Designing a minibinder against a MerR family regulator

How does a small protein hold on to a surface where greasy and charged side chains lie next to one another? Covering the nonpolar ones is favorable, but covering a polar one takes away its water, and the binder must offer something in return. That is the problem posed by this site, built mostly of strands, on a MerR family DNA-binding transcriptional regulator from the Terrabacteria group.

The target sequence is: MRVGDAAELLGISIDTLRRWAAAGKVRVRRSPGGQRLVDPTDLRRLQRARSSKKDRPIVAQSARNRFPGVVTRVNKDRVAAVVEVQAGPHRLVSLMTAEAAEELSLRAGVSVVCVVKATNVIVEVPRAR

The starting binder, 63 residues long, is: SILRPTYDVYDKSGREETYTAEFTLDGDRETLKMNAPPNADPENVAKVREIFRHALRAWARIQ

Modelled complex:
Amino acid sequence: MRVGDAAELLGISIDTLRRWAAAGKVRVRRSPGGQRLVDPTDLRRLQRARSSKKDRPIVAQSARNRFPGVVTRVNKDRVAAVVEVQAGPHRLVSLMTAEAAEELSLRAGVSVVCVVKATNVIVEVPRAR
Amino acid sequence: SILRPTYDVYDKSGREETYTAEFTLDGDRETLKMNAPPNADPENVAKVREIFRHALRAWARIQ
Repeated sequence: MRVGDAAELLGISIDTLRRWAAAGKVRVRRSPGGQRLVDPTDLRRLQRARSSKKDRPIVAQSARNRFPGVVTRVNKDRVAAVVEVQAGPHRLVSLMTAEAAEELSLRAGVSVVCVVKATNVIVEVPRAR
Repeated sequence: SILRPTYDVYDKSGREETYTAEFTLDGDRETLKMNAPPNADPENVAKVREIFRHALRAWARIQ
């Protein structure tokens, strides 16, 4: 599992997971495609430890904005895909690899959640005339 | 028309690299500007540039 996904699954920050890896508490290896992956055995161990009956704080790493919506269009070639999503009154565009779009089985009509990191939300104030 | 996408990948140390771009479509004229993070992994730079080039074409067709 990718480091970012593992951190979300565990309810901890990416920085916390990286500190655990550096301390030897979890193994992280490189996939053949060059991505850093958390060892599945260590991930399951950590999940069990965190899901004990005792209360655990849920720590949101990097505030993320979530927008439920429906895919309206997918346009792709062999390399990249552009996915349009209608999320309430907003039309969102997501870019991904063609492989990712296929793995997610994205096509018009599919229900999705668009996730945007807080740091990627740009706020502009319209200029008054 | 202008689109400013981002694309995230992980480098060798597990740190997230964030790439930004500006896609511009003016009539039939397509332009791409890409910004890589400082000290970006060269393999990621090449890969992300190719992804953005293809994404620009796909985006232009849905305009």

The structures and outcomes described here are a structural model's predictions, plausible but untested by experiment.

At the start, the binder's helix lies against the target's Arg73, Asn75, Asp77, Val79, Val82 and Leu95. The binder's Pro5 and Phe23 also meet Leu95, while its Asp8 and Glu16 form salt bridges with target Lys117. Each variant is made from, and compared with, the best design so far, called the working design.

What happens if the binder's helix takes three substitutions, glutamate 50 to aspartate, arginine 61 to methionine and isoleucine 62 to valine? The first two residues graze the target's Val79 and Asn75, respectively, while Ile62 rests against Arg73 and Asn75, with a backbone hydrogen bond to Arg73. Computed binding goes down. The model cannot place this variant reliably, so its contacts offer no explanation.

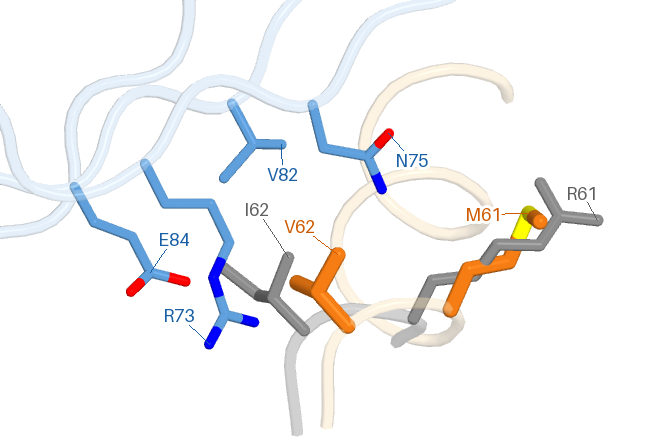
Isoleucine 62 to valine and arginine 61 to methionine near target Arg73, Asn75, Val82 and Glu84, with old side chains gray, new ones orange and target residues blue. Dashes in these pictures mark polar contacts in a single prediction; only those that persist from model to model count as bonds in the text.

What about alanine 55 to arginine, where the small helix residue sits against the target's Leu95? The substitution is predicted to weaken binding. No dependable arrangement emerges, though a long, charged side chain plausibly fits poorly beside a leucine.

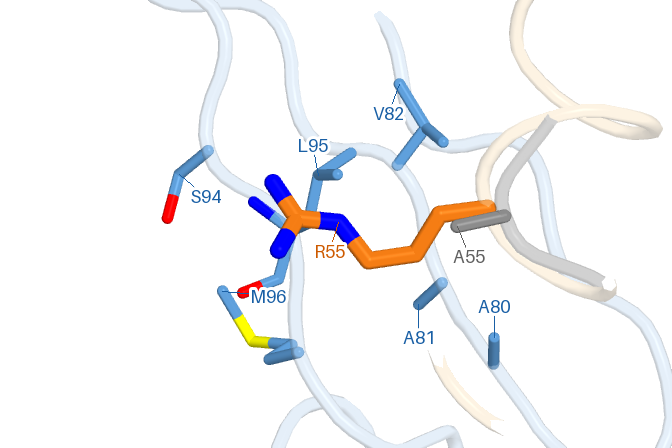
Alanine 55 to arginine, overlaid on the earlier complex, near target Ala80, Val82 and Leu95.

Suppose we change tyrosine 10 to aspartate, isoleucine 51 to tyrosine and histidine 54 to isoleucine? Tyr10 has no lasting contact, Ile51 skims the target's Val79, Ala80 and Thr97, and His54 lies against Asp77 and Val79 in a target loop, hydrogen bonding to the aspartate. Predicted binding falls. The binder's placement is uncertain, and no single substitution can take the blame.

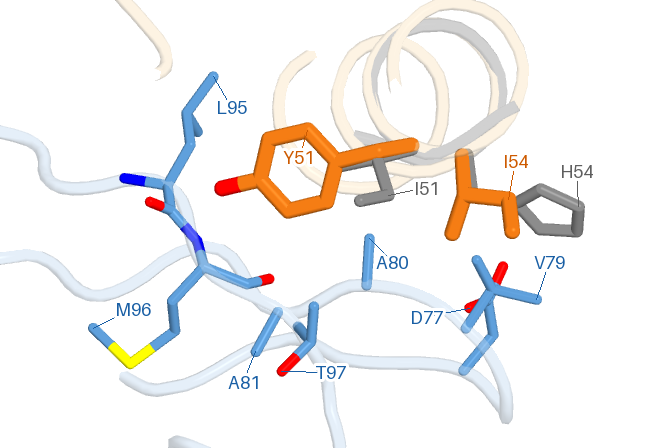
Isoleucine 51 to tyrosine and histidine 54 to isoleucine, overlaid on the earlier complex, near target Asp77, Val79, Ala80 and Thr97.

How does the binder fare with glutamate 50 to methionine and histidine 54 to asparagine, both facing that same target loop? Computed binding drops, again without a trustworthy structure. Disturbing the histidine's bond to Asp77 is one possible cause.

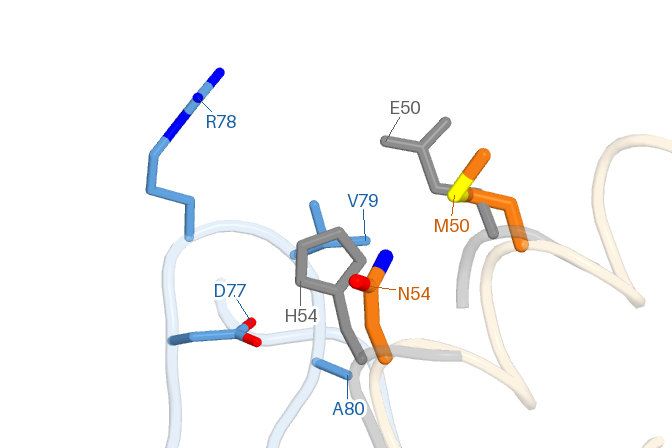
Histidine 54 to asparagine and glutamate 50 to methionine beside target Asp77, Arg78 and Val79.

What follows from threonine 6 to valine with alanine 58 to isoleucine? Thr6, on a binder strand, brushes the target's Asn120. Ala58, on the helix, touches target Asn75 and Val82, with a backbone hydrogen bond to Asn75. The pair is predicted to strengthen binding greatly, and this becomes the working design. The binder shifts, Val6 settles against Asn120, and Ile58 reaches the target's Asn75, Lys76, Asp77, Ala80 and Val82, though the hydrogen bond is gone. The isoleucine probably fills space that alanine leaves empty, but the two substitutions share the credit.

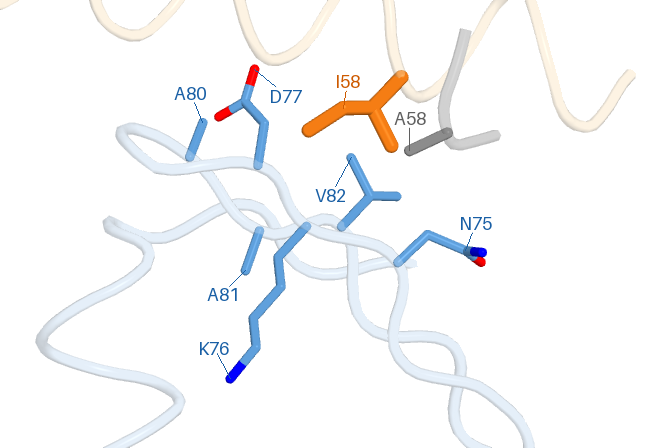
Alanine 58 to isoleucine among target Asn75, Lys76, Asp77, Ala80 and Val82.

In this shifted arrangement, binder Ile62 touches only the target's Asn75. What does isoleucine 62 to methionine do? Computed binding goes up, and the substitution is carried forward. Met62 regains the backbone hydrogen bond to target Arg73 and lies along Arg73, Asn75, Val82 and Glu84, although binder Ile51 loosens from target Thr97. A longer, unbranched side chain can likely follow this surface more closely.

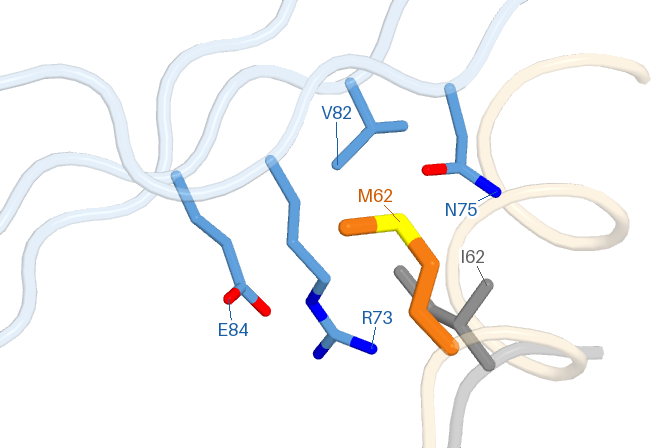
Isoleucine 62 to methionine beside target Arg73, Asn75, Val82 and Glu84.

What if we reverse a charge with glutamate 16 to arginine, at a strand position paired with the target's Lys117? Predicted binding stays about the same, and Glu16 is retained. Arg16 sits near the like charge of Lys117 but forms a salt bridge with target Glu8, while the binder's Asp8 and Tyr10 gain contacts with target Arg2 and Gly4. Gains and losses may cancel.

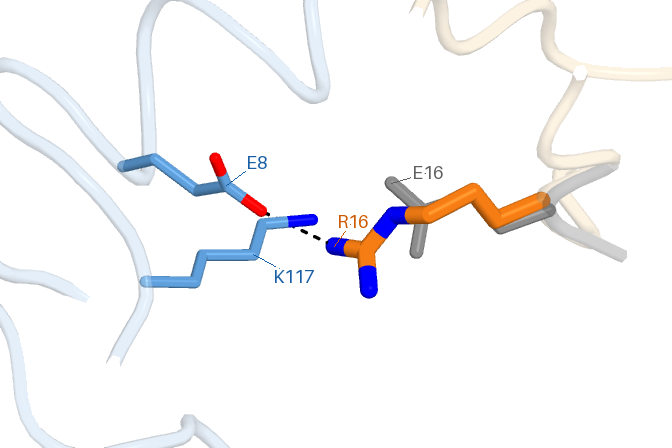
Glutamate 16 to arginine with target Glu8 and Lys117.

Back at the helix position facing target Leu95, what comes of alanine 55 to phenylalanine? Computed binding goes down sharply. The ring contacts the target's Ala80, Leu95 and Met96, but the binder moves and its Phe52 loses Leu95. Together with the arginine result, this suggests that position 55 has little room to spare.

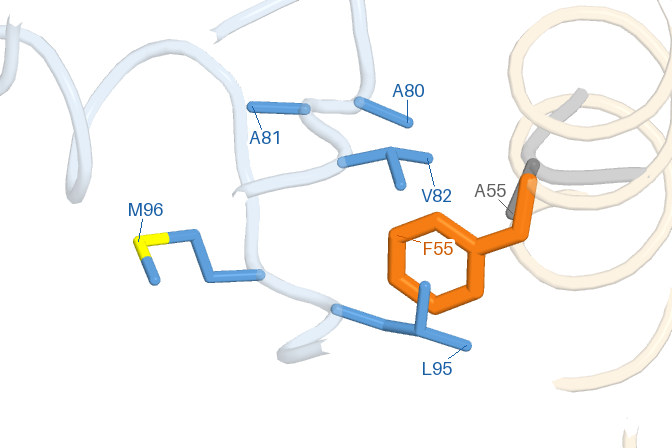
Alanine 55 to phenylalanine near target Ala80, Leu95 and Met96.

And histidine 54 to glutamate together with methionine 62 to tyrosine? His54 bonds to the target's Asp77, and Met62 covers the patch around Arg73. This variant is predicted to weaken binding greatly, and its placement is unresolved. Glutamate could repel Asp77, and a rigid ring might not fit where methionine does, but the effects cannot be separated.

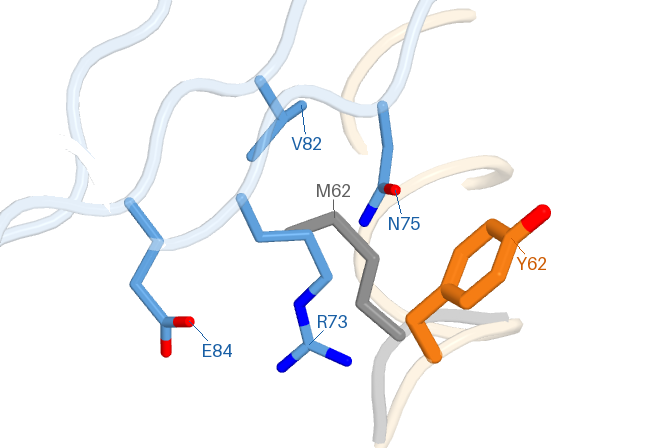
Methionine 62 to tyrosine near target Arg73, Asn75, Val82 and Glu84.

Binder Ile51 makes only glancing contact with the target's Val79, Ala80 and Thr97. What is the effect of isoleucine 51 to methionine? Computed binding is essentially unchanged, so isoleucine stays. Met51 leans on Ala80, and either nonpolar side chain seems to serve.

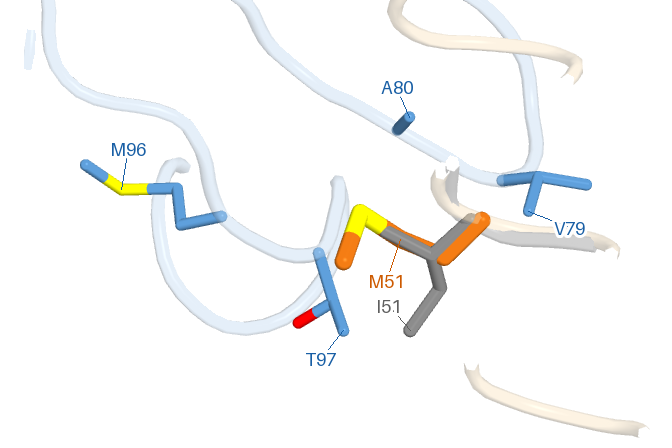
Isoleucine 51 to methionine near target Val79, Ala80 and Thr97.

What of phenylalanine 23 to tyrosine, glutamate 50 to asparagine and phenylalanine 52 to aspartate? Both rings press against the target's Leu95, while Glu50 just reaches its Arg78 and Val79. Predicted binding falls steeply. Tyr23 still meets Leu95 and Asn50 grazes Val79, but Asp52 has no lasting partner. Lost nonpolar cover on Leu95 is a likely contributor.

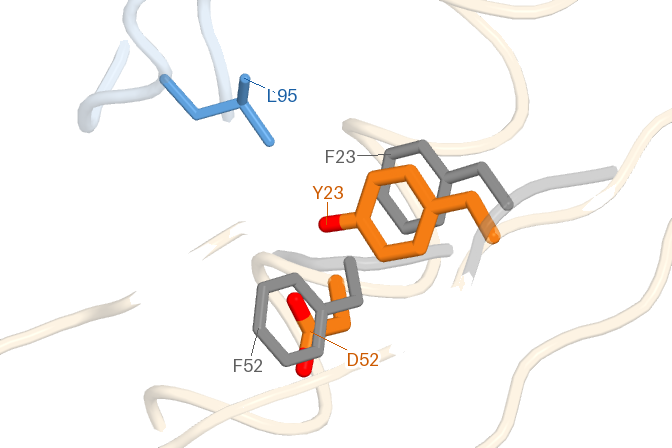
Phenylalanine 23 to tyrosine and phenylalanine 52 to aspartate around target Leu95.

How about leucine 3 to phenylalanine with histidine 54 to arginine? Leu3, on the binder's first strand, touches target Val93, and His54 holds Asp77 and Val79. The combination is predicted to weaken binding. Phe3 keeps Val93, and Arg54 keeps both neighbors and forms a salt bridge with Asp77, but it also comes close to the target's Arg78. That repulsion may offset the new attraction.

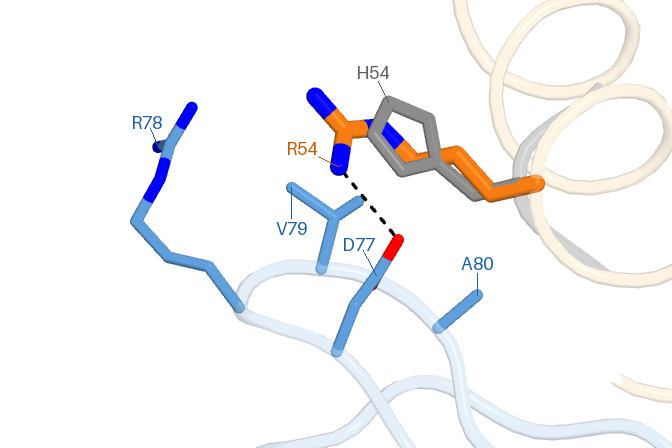
Histidine 54 to arginine beside target Asp77, Arg78 and Val79.

Where do tyrosine 7 to glutamate and methionine 62 to glutamine lead? Tyr7 lightly touches the target's Leu95 and Thr97, while Met62 spans its Arg73, Asn75, Val82 and Glu84. There is a large drop in computed binding, with no reliable structure to inspect. Both substitutions make a side chain more polar, which may raise the cost of burying it.

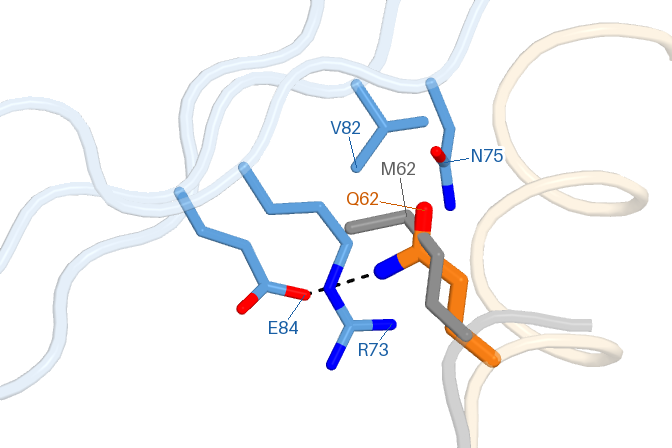
Methionine 62 to glutamine near target Arg73, Asn75, Val82 and Glu84.

What if two neighbors shrink, histidine 54 to serine and alanine 55 to glycine, opposite target Asp77 and Leu95 respectively? Predicted binding holds about level, and the working design is unchanged. Ser54 still hydrogen bonds to Asp77 and touches Val79. Gly55 hardly reaches the target, but binder Ile51 now meets Leu95, perhaps compensating for the missing methyl group.

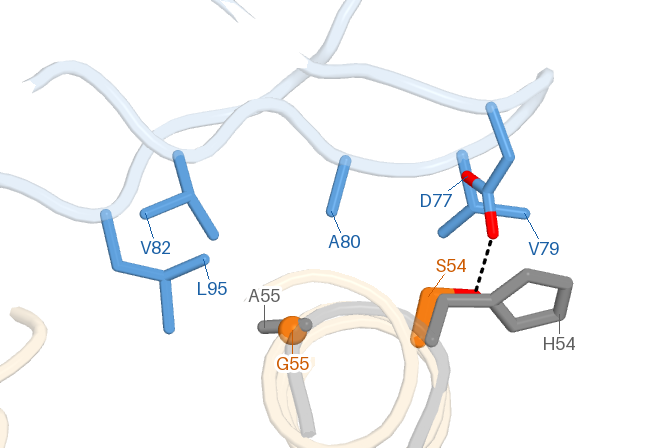
Histidine 54 to serine and alanine 55 to glycine near target Asp77, Val79 and Leu95.

What would you expect from leucine 3 to alanine, histidine 54 to phenylalanine and methionine 62 to arginine? The old residues contact the target's Val93, its Asp77 loop and its Arg73 patch, in that order. Computed binding goes down. Ala3 loses Val93, Phe54 spreads over the loop without the hydrogen bond, and Arg62 pairs with target Glu84 while approaching the positive Arg73 and Arg91. The binder also shifts, drawing its Pro5 and Phe23 off Leu95. Any of these could matter.

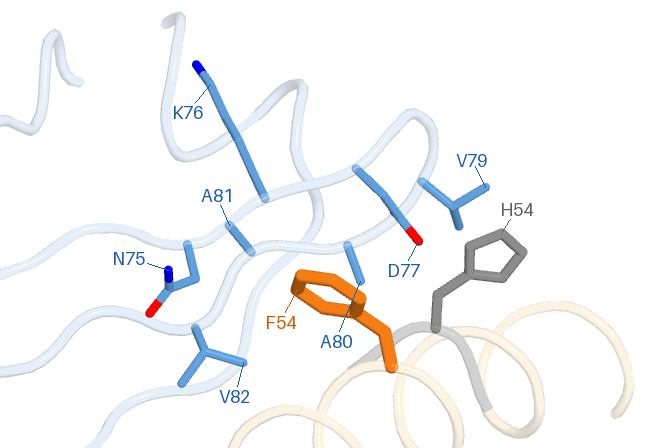
Histidine 54 to phenylalanine among target Asn75, Lys76, Asp77, Ala80 and Val82.

Binder Asp8 pairs with target Lys117, and binder Ile58 sits between target Asn75 and Val82. What happens with aspartate 8 to proline and isoleucine 58 to asparagine? Binding is predicted to weaken. Pro8 gives up the salt bridge, and Asn58 hydrogen bonds with Asn75 and the backbone of Ala80 but no longer touches Asp77. The new polar bonds apparently do not repay what the pair removes.

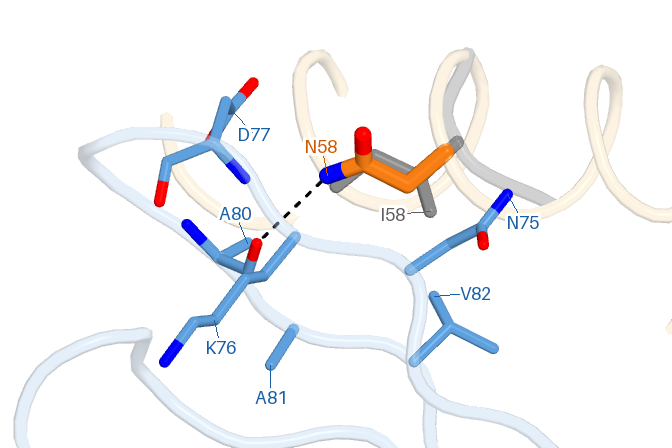
Isoleucine 58 to asparagine among target Asn75, Lys76, Ala80 and Val82.

What does phenylalanine 52 to threonine do alone, replacing a ring that rests on target Leu95? Computed binding plunges. Thr52 makes no steady contact, although binder Glu50 moves onto target Val79. This variant isolates position 52 and supports the idea that its large nonpolar side chain matters, for covering Leu95 and perhaps for the binder's own fold.

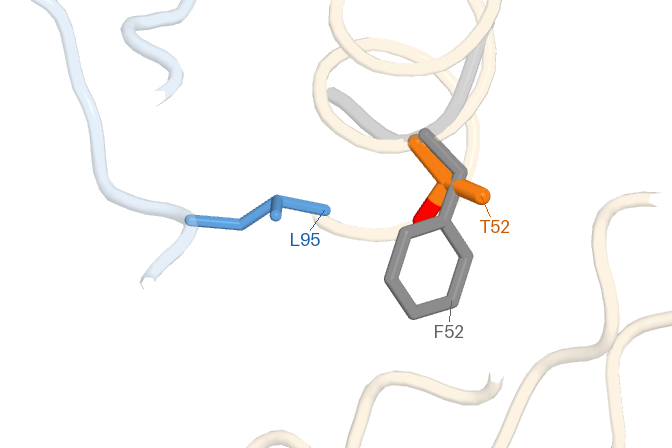
Phenylalanine 52 to threonine beside target Leu95.

How do glutamate 16 to phenylalanine and isoleucine 58 to arginine play out? Glu16 is the other partner of target Lys117, and Ile58 nestles among Asn75, Ala80 and Val82. Predicted binding declines. Phe16 only brushes Lys117, while Arg58 gains a salt bridge to target Asp77 but loses Ala80. Since an earlier substitution at position 16 is tolerated, suspicion leans toward position 58, without proof.

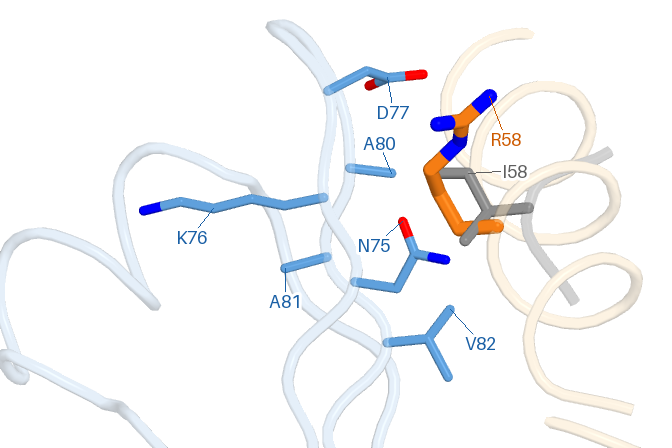
Isoleucine 58 to arginine among target Asn75, Lys76, Asp77 and Val82.

What results from leucine 3 to tryptophan, glutamate 50 to arginine and alanine 55 to glycine? Leu3 touches the target's Val93, Glu50 skims its Arg78 and Val79, and Ala55 meets its Leu95. These substitutions are predicted to strengthen binding, and all three are kept. Trp3 stretches across target Val82, Val93, Ser94 and Leu95, and Arg50 lies against Val79. Gly55 makes only faint contact, and binder Ile51 gains Leu95 as Phe23 loses it. The broad tryptophan ring is an appealing explanation, but no variant tests it alone.

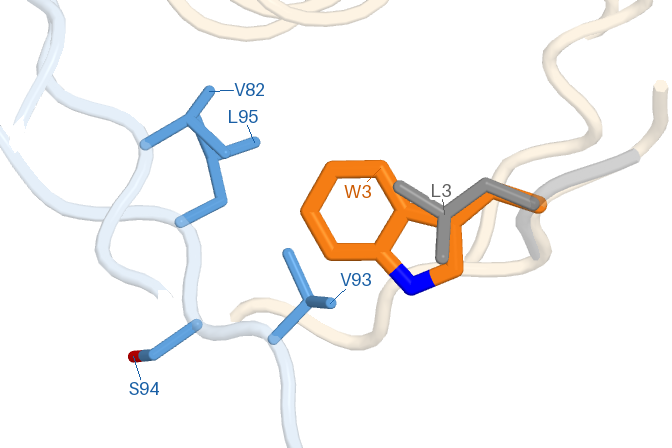
Leucine 3 to tryptophan near target Val82, Val93, Ser94 and Leu95.

This last variant is the best overall, with computed binding far stronger than at the start. It carries Trp3, Val6, Arg50, Gly55, Ile58 and Met62, and the model is confident of its interface.

Its sequence is: SIWRPVYDVYDKSGREETYTAEFTLDGDRETLKMNAPPNADPENVAKVRRIFRHGLRIWARMQ

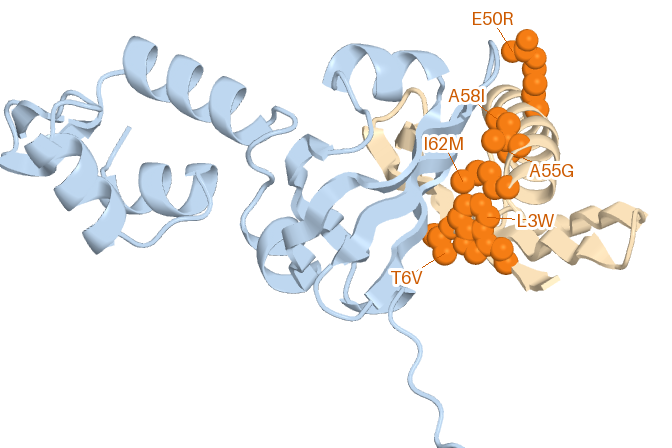
The final complex, with the target pale blue, the binder pale orange and the side chains that differ from the start as orange spheres.

So what does this target want from a binder? The predictions favor nonpolar cover around its Leu95 and Val82: phenylalanine at binder position 52, flexible methionine at 62 and, on evidence from combined substitutions, isoleucine at 58 and tryptophan at 3. The binder's Pro5, Val6, Arg50 and Ile51 fill out the contact. The favored designs also keep a hydrogen bond from position 54, histidine or perhaps serine, to target Asp77, and acidic partners for target Lys117, although binder Glu16 appears replaceable. The predictions argue against bulk at 55, where alanine or glycine fits, and against small polar residues at 52. More tentatively, they disfavor polar replacements at 58 and 62 and charges at 54, where the target presents an acid and a base side by side.